A phenylalanine in the long C-terminal loop of the target, a bacterial DUF2000 domain-containing protein, sits between two helices of a 93-residue minibinder. All structures and outcomes here are computational predictions, not measurements.

Target: MNYTDNDKKFVAVLNRRHQLSRIFNAVCHATAGLSAKIGSDAAHYLDYGNDADSFVASISRYPFIILEAKSSSQLAALQKSAVAARISSNLFVSAMIGRSAEEQIAQTKAATDDALDYVVVVLFGDAKSLNPLTKKFSLYKGPAFAEVQ

Starting binder: SDLENLSDEEYDTIEELADEVFSLAQDVIDNGFNKAAKKKAAKIVKKMKSKLSDDQFDSFMDKAEEEVLSQVEGAHYRNNKALFKFMRKVGAQ

Co-folded model of the target and the binder:
Amino acid sequence: MNYTDNDKKFVAVLNRRHQLSRIFNAVCHATAGLSAKIGSDAAHYLDYGNDADSFVASISRYPFIILEAKSSSQLAALQKSAVAARISSNLFVSAMIGRSAEEQIAQTKAATDDALDYVVVVLFGDAKSLNPLTKKFSLYKGPAFAEVQ
Amino acid sequence: SDLENLSDEEYDTIEELADEVFSLAQDVIDNGFNKAAKKKAAKIVKKMKSKLSDDQFDSFMDKAEEEVLSQVEGAHYRNNKALFKFMRKVGAQ
């Protein structure tokens, strides 16, 4: 049974409690690192050229699905599950924010519980392997679907 | 828009319904638009029609469909397009 054009996907799960600007920065960093970890062959990048503006964009053939989590603890559990399942993953936590790389590394190493504060977990792999881990998260709708007066 | 300038109670209702619809959209991404998804969709639409005005329902569907379909492609797009077509059909009855 085939419900998709591809058997693999990227999934990013975002902590919806954070400001969108923080989430954008975090997902960019986490995704760039994930892409480096898995390598270009695994991600199956395709070249999209344009003659008029003379560019070539490199975009993975696999879909990228964006989901929401309600809390840091849901992301921590997801990350642990991904490691246990040997699924390629990367992440961004608030402890990684600081004035210098040395400070960021030290803070990340020492952080626990609330101080660790997961912002994003990104995953790549077979849809069959990913779906059980991510089915509880809703598709991204963002913070402003509806507005109060 | 009918999804703006809401009372606190209206806002809570619409956000709860949005959580349900976007959770169903994720389920359809994973599993396709099957019989189980149709049952869930019909139940959600019945709830929406009981809580929302006709104008609010239409605005909700327009915004939700736009948000979901802009994020997906290929089979995910086709399956979710089918989901929203079905929900609009049920809601028009």

That residue is target F145. Binder helices 1 and 3 also cover target L139 to K141, while helix 4 reaches the target's N-terminus. Each variant is made from the current lead, initially the starting binder, and compared with it.

The first variant pairs Y11L, at a helix 1 tyrosine lying against target A146, E147 and V148, with G32D, at a loop glycine grazing target Y3. Predicted binding is unchanged. L11 keeps only target V148 and D32 has no steady partner, so the ring's wider reach seems dispensable.

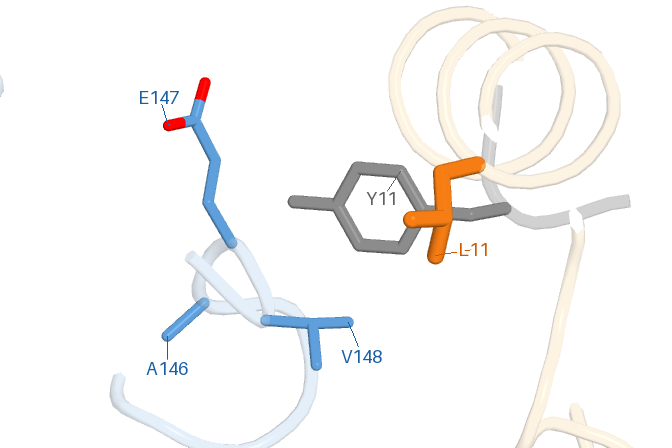
Y11L beside target A146, E147 and V148, with the old side chain gray, the new one orange and target residues blue. In every panel, a dashed line is a polar contact in that particular model; the description keeps to bonds found in a majority of the models.

D19E lengthens a helix 1 acid that bridges target R16 and K141. In helix 3, A64Y replaces an alanine against target F145, and Q71L a glutamine that touches target L139 and hydrogen-bonds to the Y140 backbone. Predicted affinity is far lower. The binder cannot be placed reliably, so crowding by Y64 and a lost hydrogen bond are only possible causes.

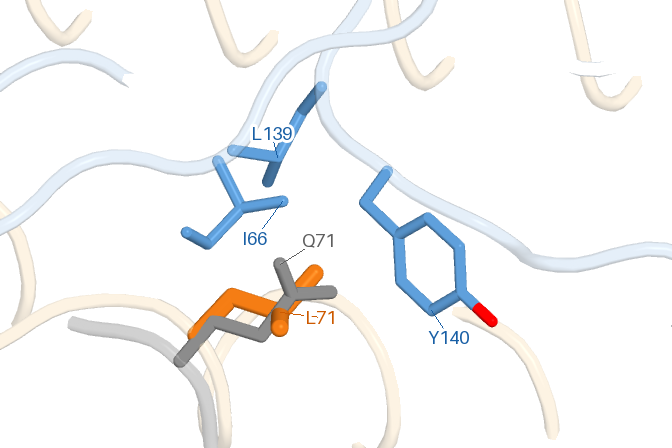
Q71L overlaid on the earlier design's pose, with target I66, L139 and Y140.

G32R alters the glycine near target Y3, and F60L a helix 3 ring resting on target F145. The pair is predicted to be neutral. R32 forms a salt bridge with target D5 as binder R78 loses its own, and L60 hardly reaches target F145. Gains and losses may cancel.

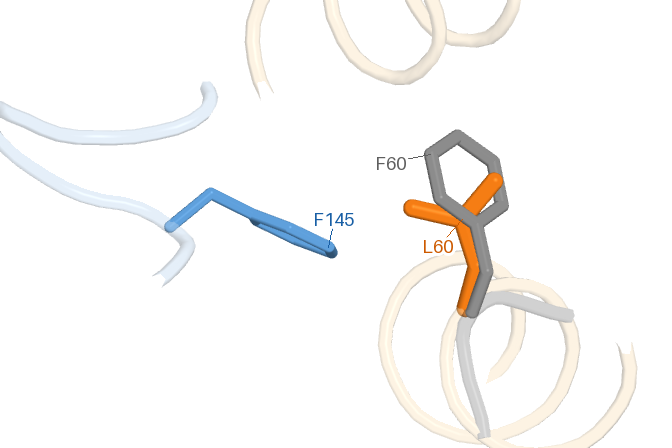
F60L next to target F145.

N5I changes a loop residue whose backbone bonds to target E147. With it come A75R and N79E in helix 4, where alanine touches target Y3, T4 and D5 and asparagine bonds to the target Y3 backbone. Predicted binding is reduced. None of the new residues holds a steady contact, and binder H76 and R78 lose partners, suggesting that helix 4 is displaced.

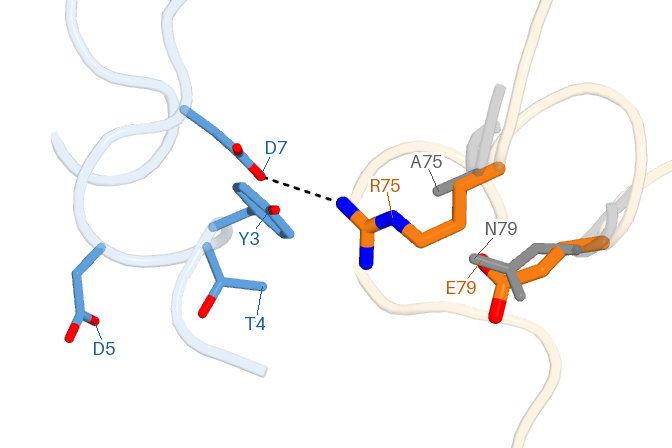
A75R and N79E with target Y3, T4, D5 and D7.

N5W, D19A and H76D replace, respectively, the asparagine bonded to target E147, the acid bridging target R16 and K141, and a helix 4 histidine against target P63 and I65. They are predicted to destabilize the complex greatly. W5 has no steady contact, and A19 and D76 only skim the surface. Losing salt bridges and packing together probably explains the drop.

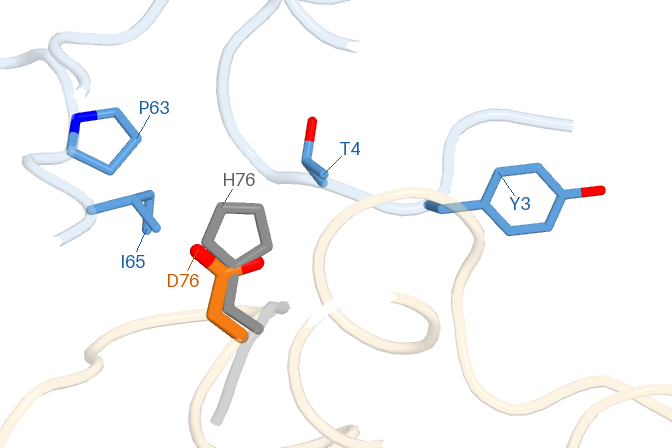
H76D near target Y3, T4, P63 and I65.

H76P changes the same histidine, while Q26K replaces a helix 1 glutamine that touches target L67 and S138 and bonds to the T134 backbone. Predicted affinity stays about level. K26 adds a hydrogen bond to target T134, perhaps offsetting the packing that P76 gives up.

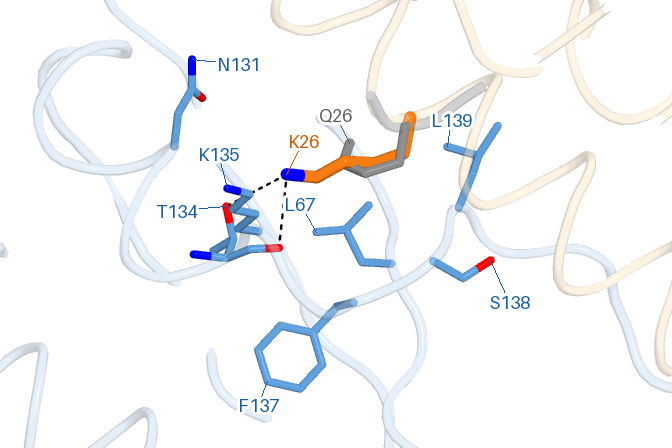
Q26K among target L67, T134, S138 and L139.

D30N removes the charge from a helix 1 partner of target K9, and A64V enlarges the alanine against target F145. The predicted effect is neutral. N30 hydrogen-bonds to target K9 and V64 still meets target F145, so both conservative mutations appear to preserve the old roles.

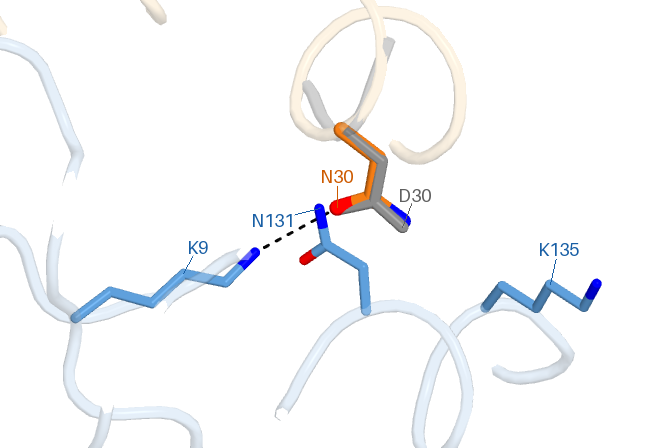
D30N with target K9, N131 and K135.

L3F changes a loop leucine whose backbone bonds to target E147, while A64M and V68G change helix 3 residues touching target F145 and L139, respectively. Predicted binding is sharply reduced. M64 keeps its contact, but F3 has none that lasts, G68 scarcely reaches target L139, and binder F22 loses target F145. A cavity left by glycine, or methionine's bulk, may disturb the hydrophobic packing.

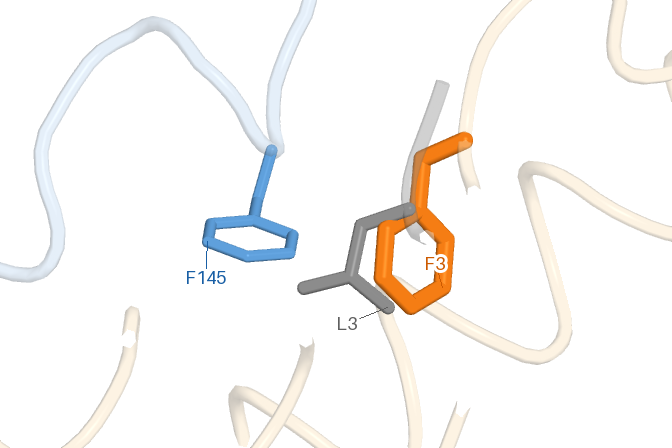
L3F shown with target F145.

F22Y adds a hydroxyl to the helix 1 ring nestled among target L139, Y140, K141 and F145, and Q71H replaces the glutamine bonded to target Y140. This is predicted to be strongly deleterious. No dependable bound structure emerges. The hydroxyl may be costly to bury, or histidine may miss the backbone bond.

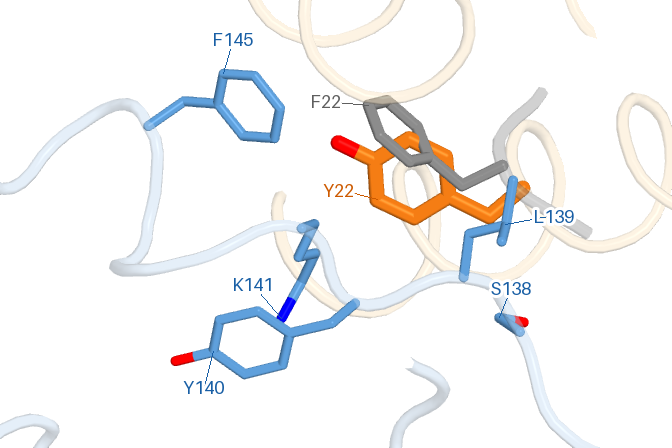
F22Y with target S138 to K141 and F145.

Y11Q, D19N and S23Y all lie in helix 1, where the tyrosine covers target A146 to V148, the aspartate bridges target R16 and K141, and the serine just brushes target S138. Predicted binding is improved, and this variant becomes the current lead. Q11 bonds to the target F145 backbone, N19 bonds to target K141, and Y23 spreads over target K136, F137 and S138. The added aromatic packing is a plausible cause, though it is not tested alone.

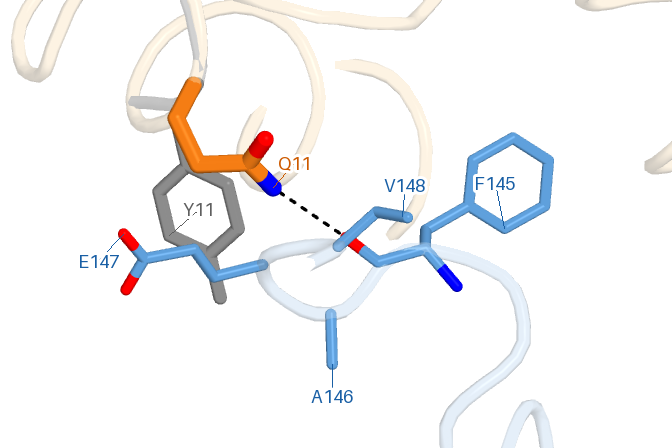
Y11Q alongside target F145 to V148.

E15K reverses a helix 1 charge at the fringe of target F145 to E147, F22D replaces the ring between target L139 and F145, and Q71S shortens the glutamine bonded to target Y140. Predicted affinity falls steeply, and no reliable binding geometry is found. A carboxylate would be expected to suit the nonpolar surroundings of binder position 22 poorly, although the other mutations may contribute.

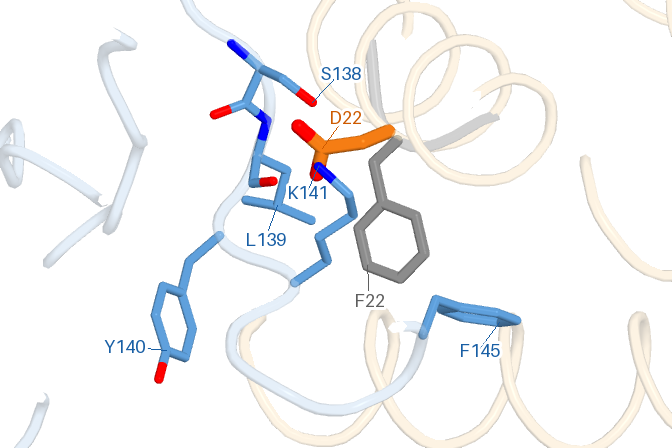
F22D overlaid on the earlier design's pose, with target S138 to K141 and F145.

A18P replaces a helix 1 alanine against target K141 and F145, and E67Q a helix 3 glutamate against target A144. The two are predicted to destabilize the complex. P18 keeps both contacts and Q67 shifts to target F145, but binder Q11 loses its hold. Proline, lacking a backbone NH, may distort the helix.

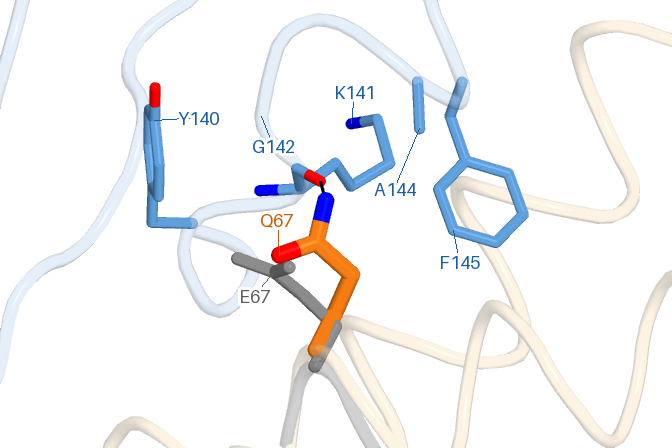
E67Q near target K141, G142, A144 and F145.

Q71L and A75W alter residues that hydrogen-bond to target Y140 and D5, respectively. Predicted affinity is lower. L71 lies against target L139 and Y140 without the hydrogen bond, and W75 only grazes target N6. Nonpolar bulk seems a poor substitute for these polar links.

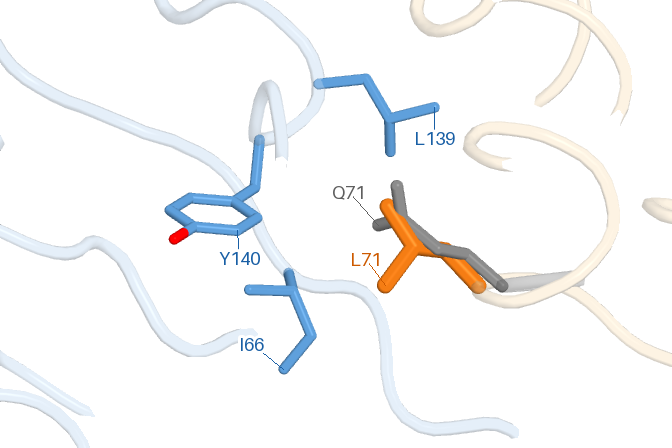
Q71L beside target I66, L139 and Y140.

N19E, Q26S and K63S replace residues bonded, in order, to target K141, the T134 backbone and the A144 backbone. Predicted binding is essentially unchanged. E19 forms salt bridges with target R16 and K141 but sits near the like charge of target E68. Both serines lose the backbone bonds, which may cancel any gain.

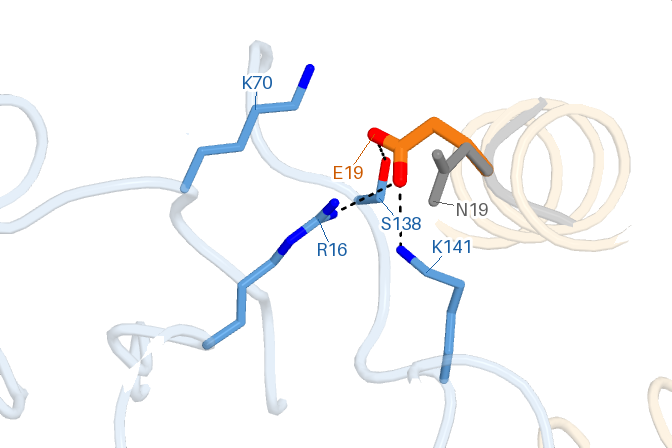
N19E with target R16, K70, S138 and K141.

Q26K replaces the glutamine touching target L67 and T134, this time alongside S59A, at a helix 3 serine with no steady target contact. The pair is predicted to be beneficial and is carried into the current lead. K26 keeps the backbone bond to target T134 and lies along target L67, S138 and L139, while A59 still has no partner. Broader packing or alanine's preference for helices could be responsible, and H76P may have masked a benefit of lysine earlier.

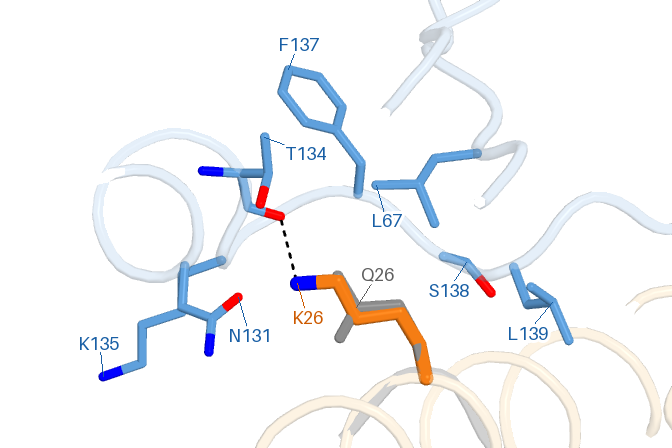
Q26K with target L67, T134, F137, S138 and L139.

N19D changes the asparagine bonded to target K141, while F22Y and F60W enlarge two rings that touch target F145. Predicted binding is greatly reduced. Both rings retain their packing, D19 pairs with target K141 near the acidic target E68, and binder Q11 loses its contacts. This hardly explains so large a drop, but both variants containing F22Y fare badly, casting suspicion on the hydroxyl.

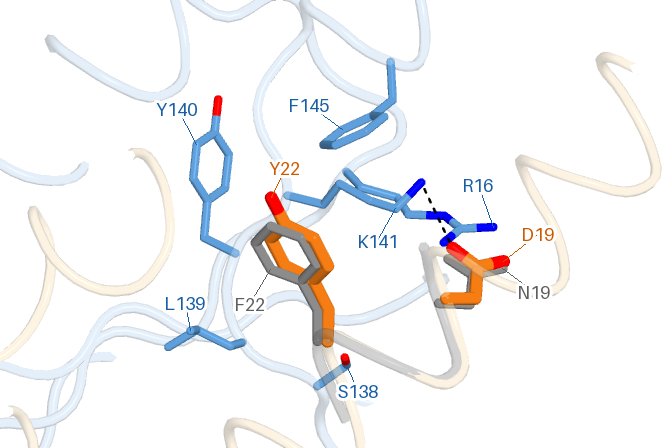
F22Y and N19D among target R16, S138 to K141 and F145.

N19D, again at the partner of target K141, is combined with Y23G, at the ring covering target F137 and S138, and E67Q, at the glutamate on target A144. The set is predicted to be deleterious. D19 bridges target R16 and K141 and Q67 bonds to the target K141 backbone, but G23 makes almost no contact. Losing the ring, with glycine loosening the helix, probably outweighs the new bonds.

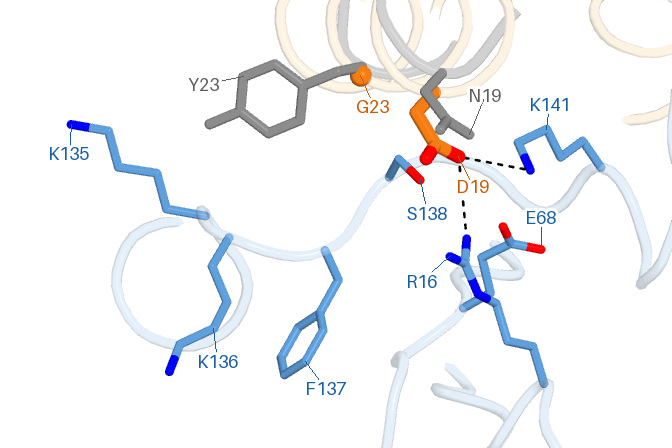
N19D and Y23G with target R16, E68, K135 to S138 and K141.

Q11Y restores tyrosine where glutamine bonds to target F145 and touches target E147, and A36K changes a helix 2 alanine with no steady target contact. Predicted affinity is about the same. Y11 rests on target A146 and V148 and K36 finds no partner, suggesting that glutamine at binder position 11 is not essential.

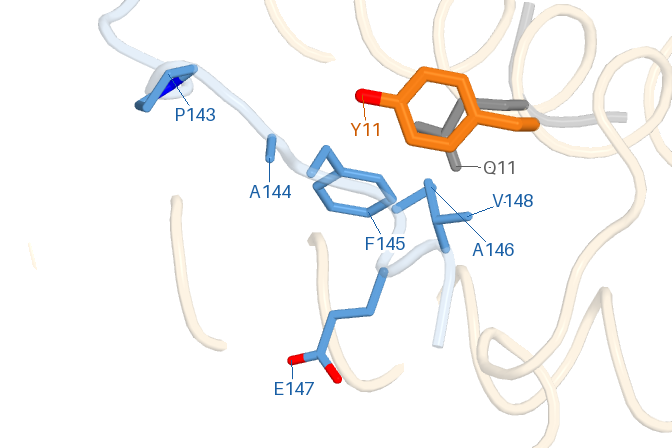
Q11Y alongside target P143 to V148.

The best design overall carries Y11Q, D19N, S23Y, Q26K and S59A. Its predicted binding is far better than the starting binder's, and its interface is modelled with confidence.

Final binder: SDLENLSDEEQDTIEELANEVFYLAKDVIDNGFNKAAKKKAAKIVKKMKSKLSDDQFDAFMDKAEEEVLSQVEGAHYRNNKALFKFMRKVGAQ

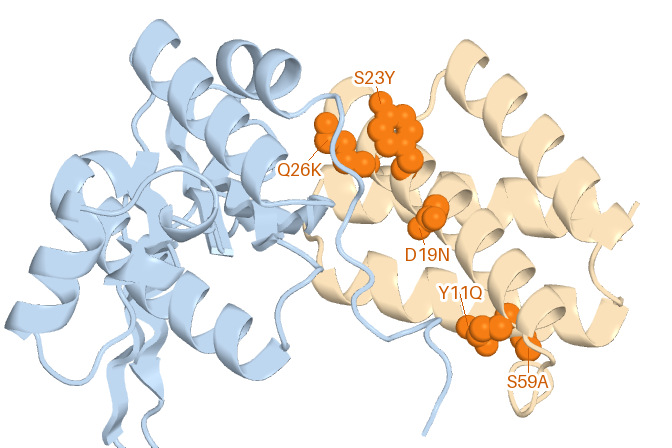
The final complex, with the target pale blue, the binder pale orange and side chains that differ from the start as orange spheres.

The predictions favor a binder that surrounds target L139 to F145 with nonpolar side chains: phenylalanine at binder position 22, supported by I14, A18, F60, V68 and a small residue at 64. Around this core, they favor side chains that both pack and hydrogen-bond to the target's exposed backbone, namely binder Y23, K26 and Q71. Binder position 19 accepts asparagine or glutamate facing target K141, position 30 accepts aspartate or asparagine facing target K9, and position 11 is permissive.

They disfavor a hydroxyl or charge at binder position 22, replacement of Q71, bulky residues at 75, proline at 18, and glycine at 23 or 68. Extra salt bridges do not reliably raise predicted affinity. Because every variant combines mutations, each of these preferences remains an inference.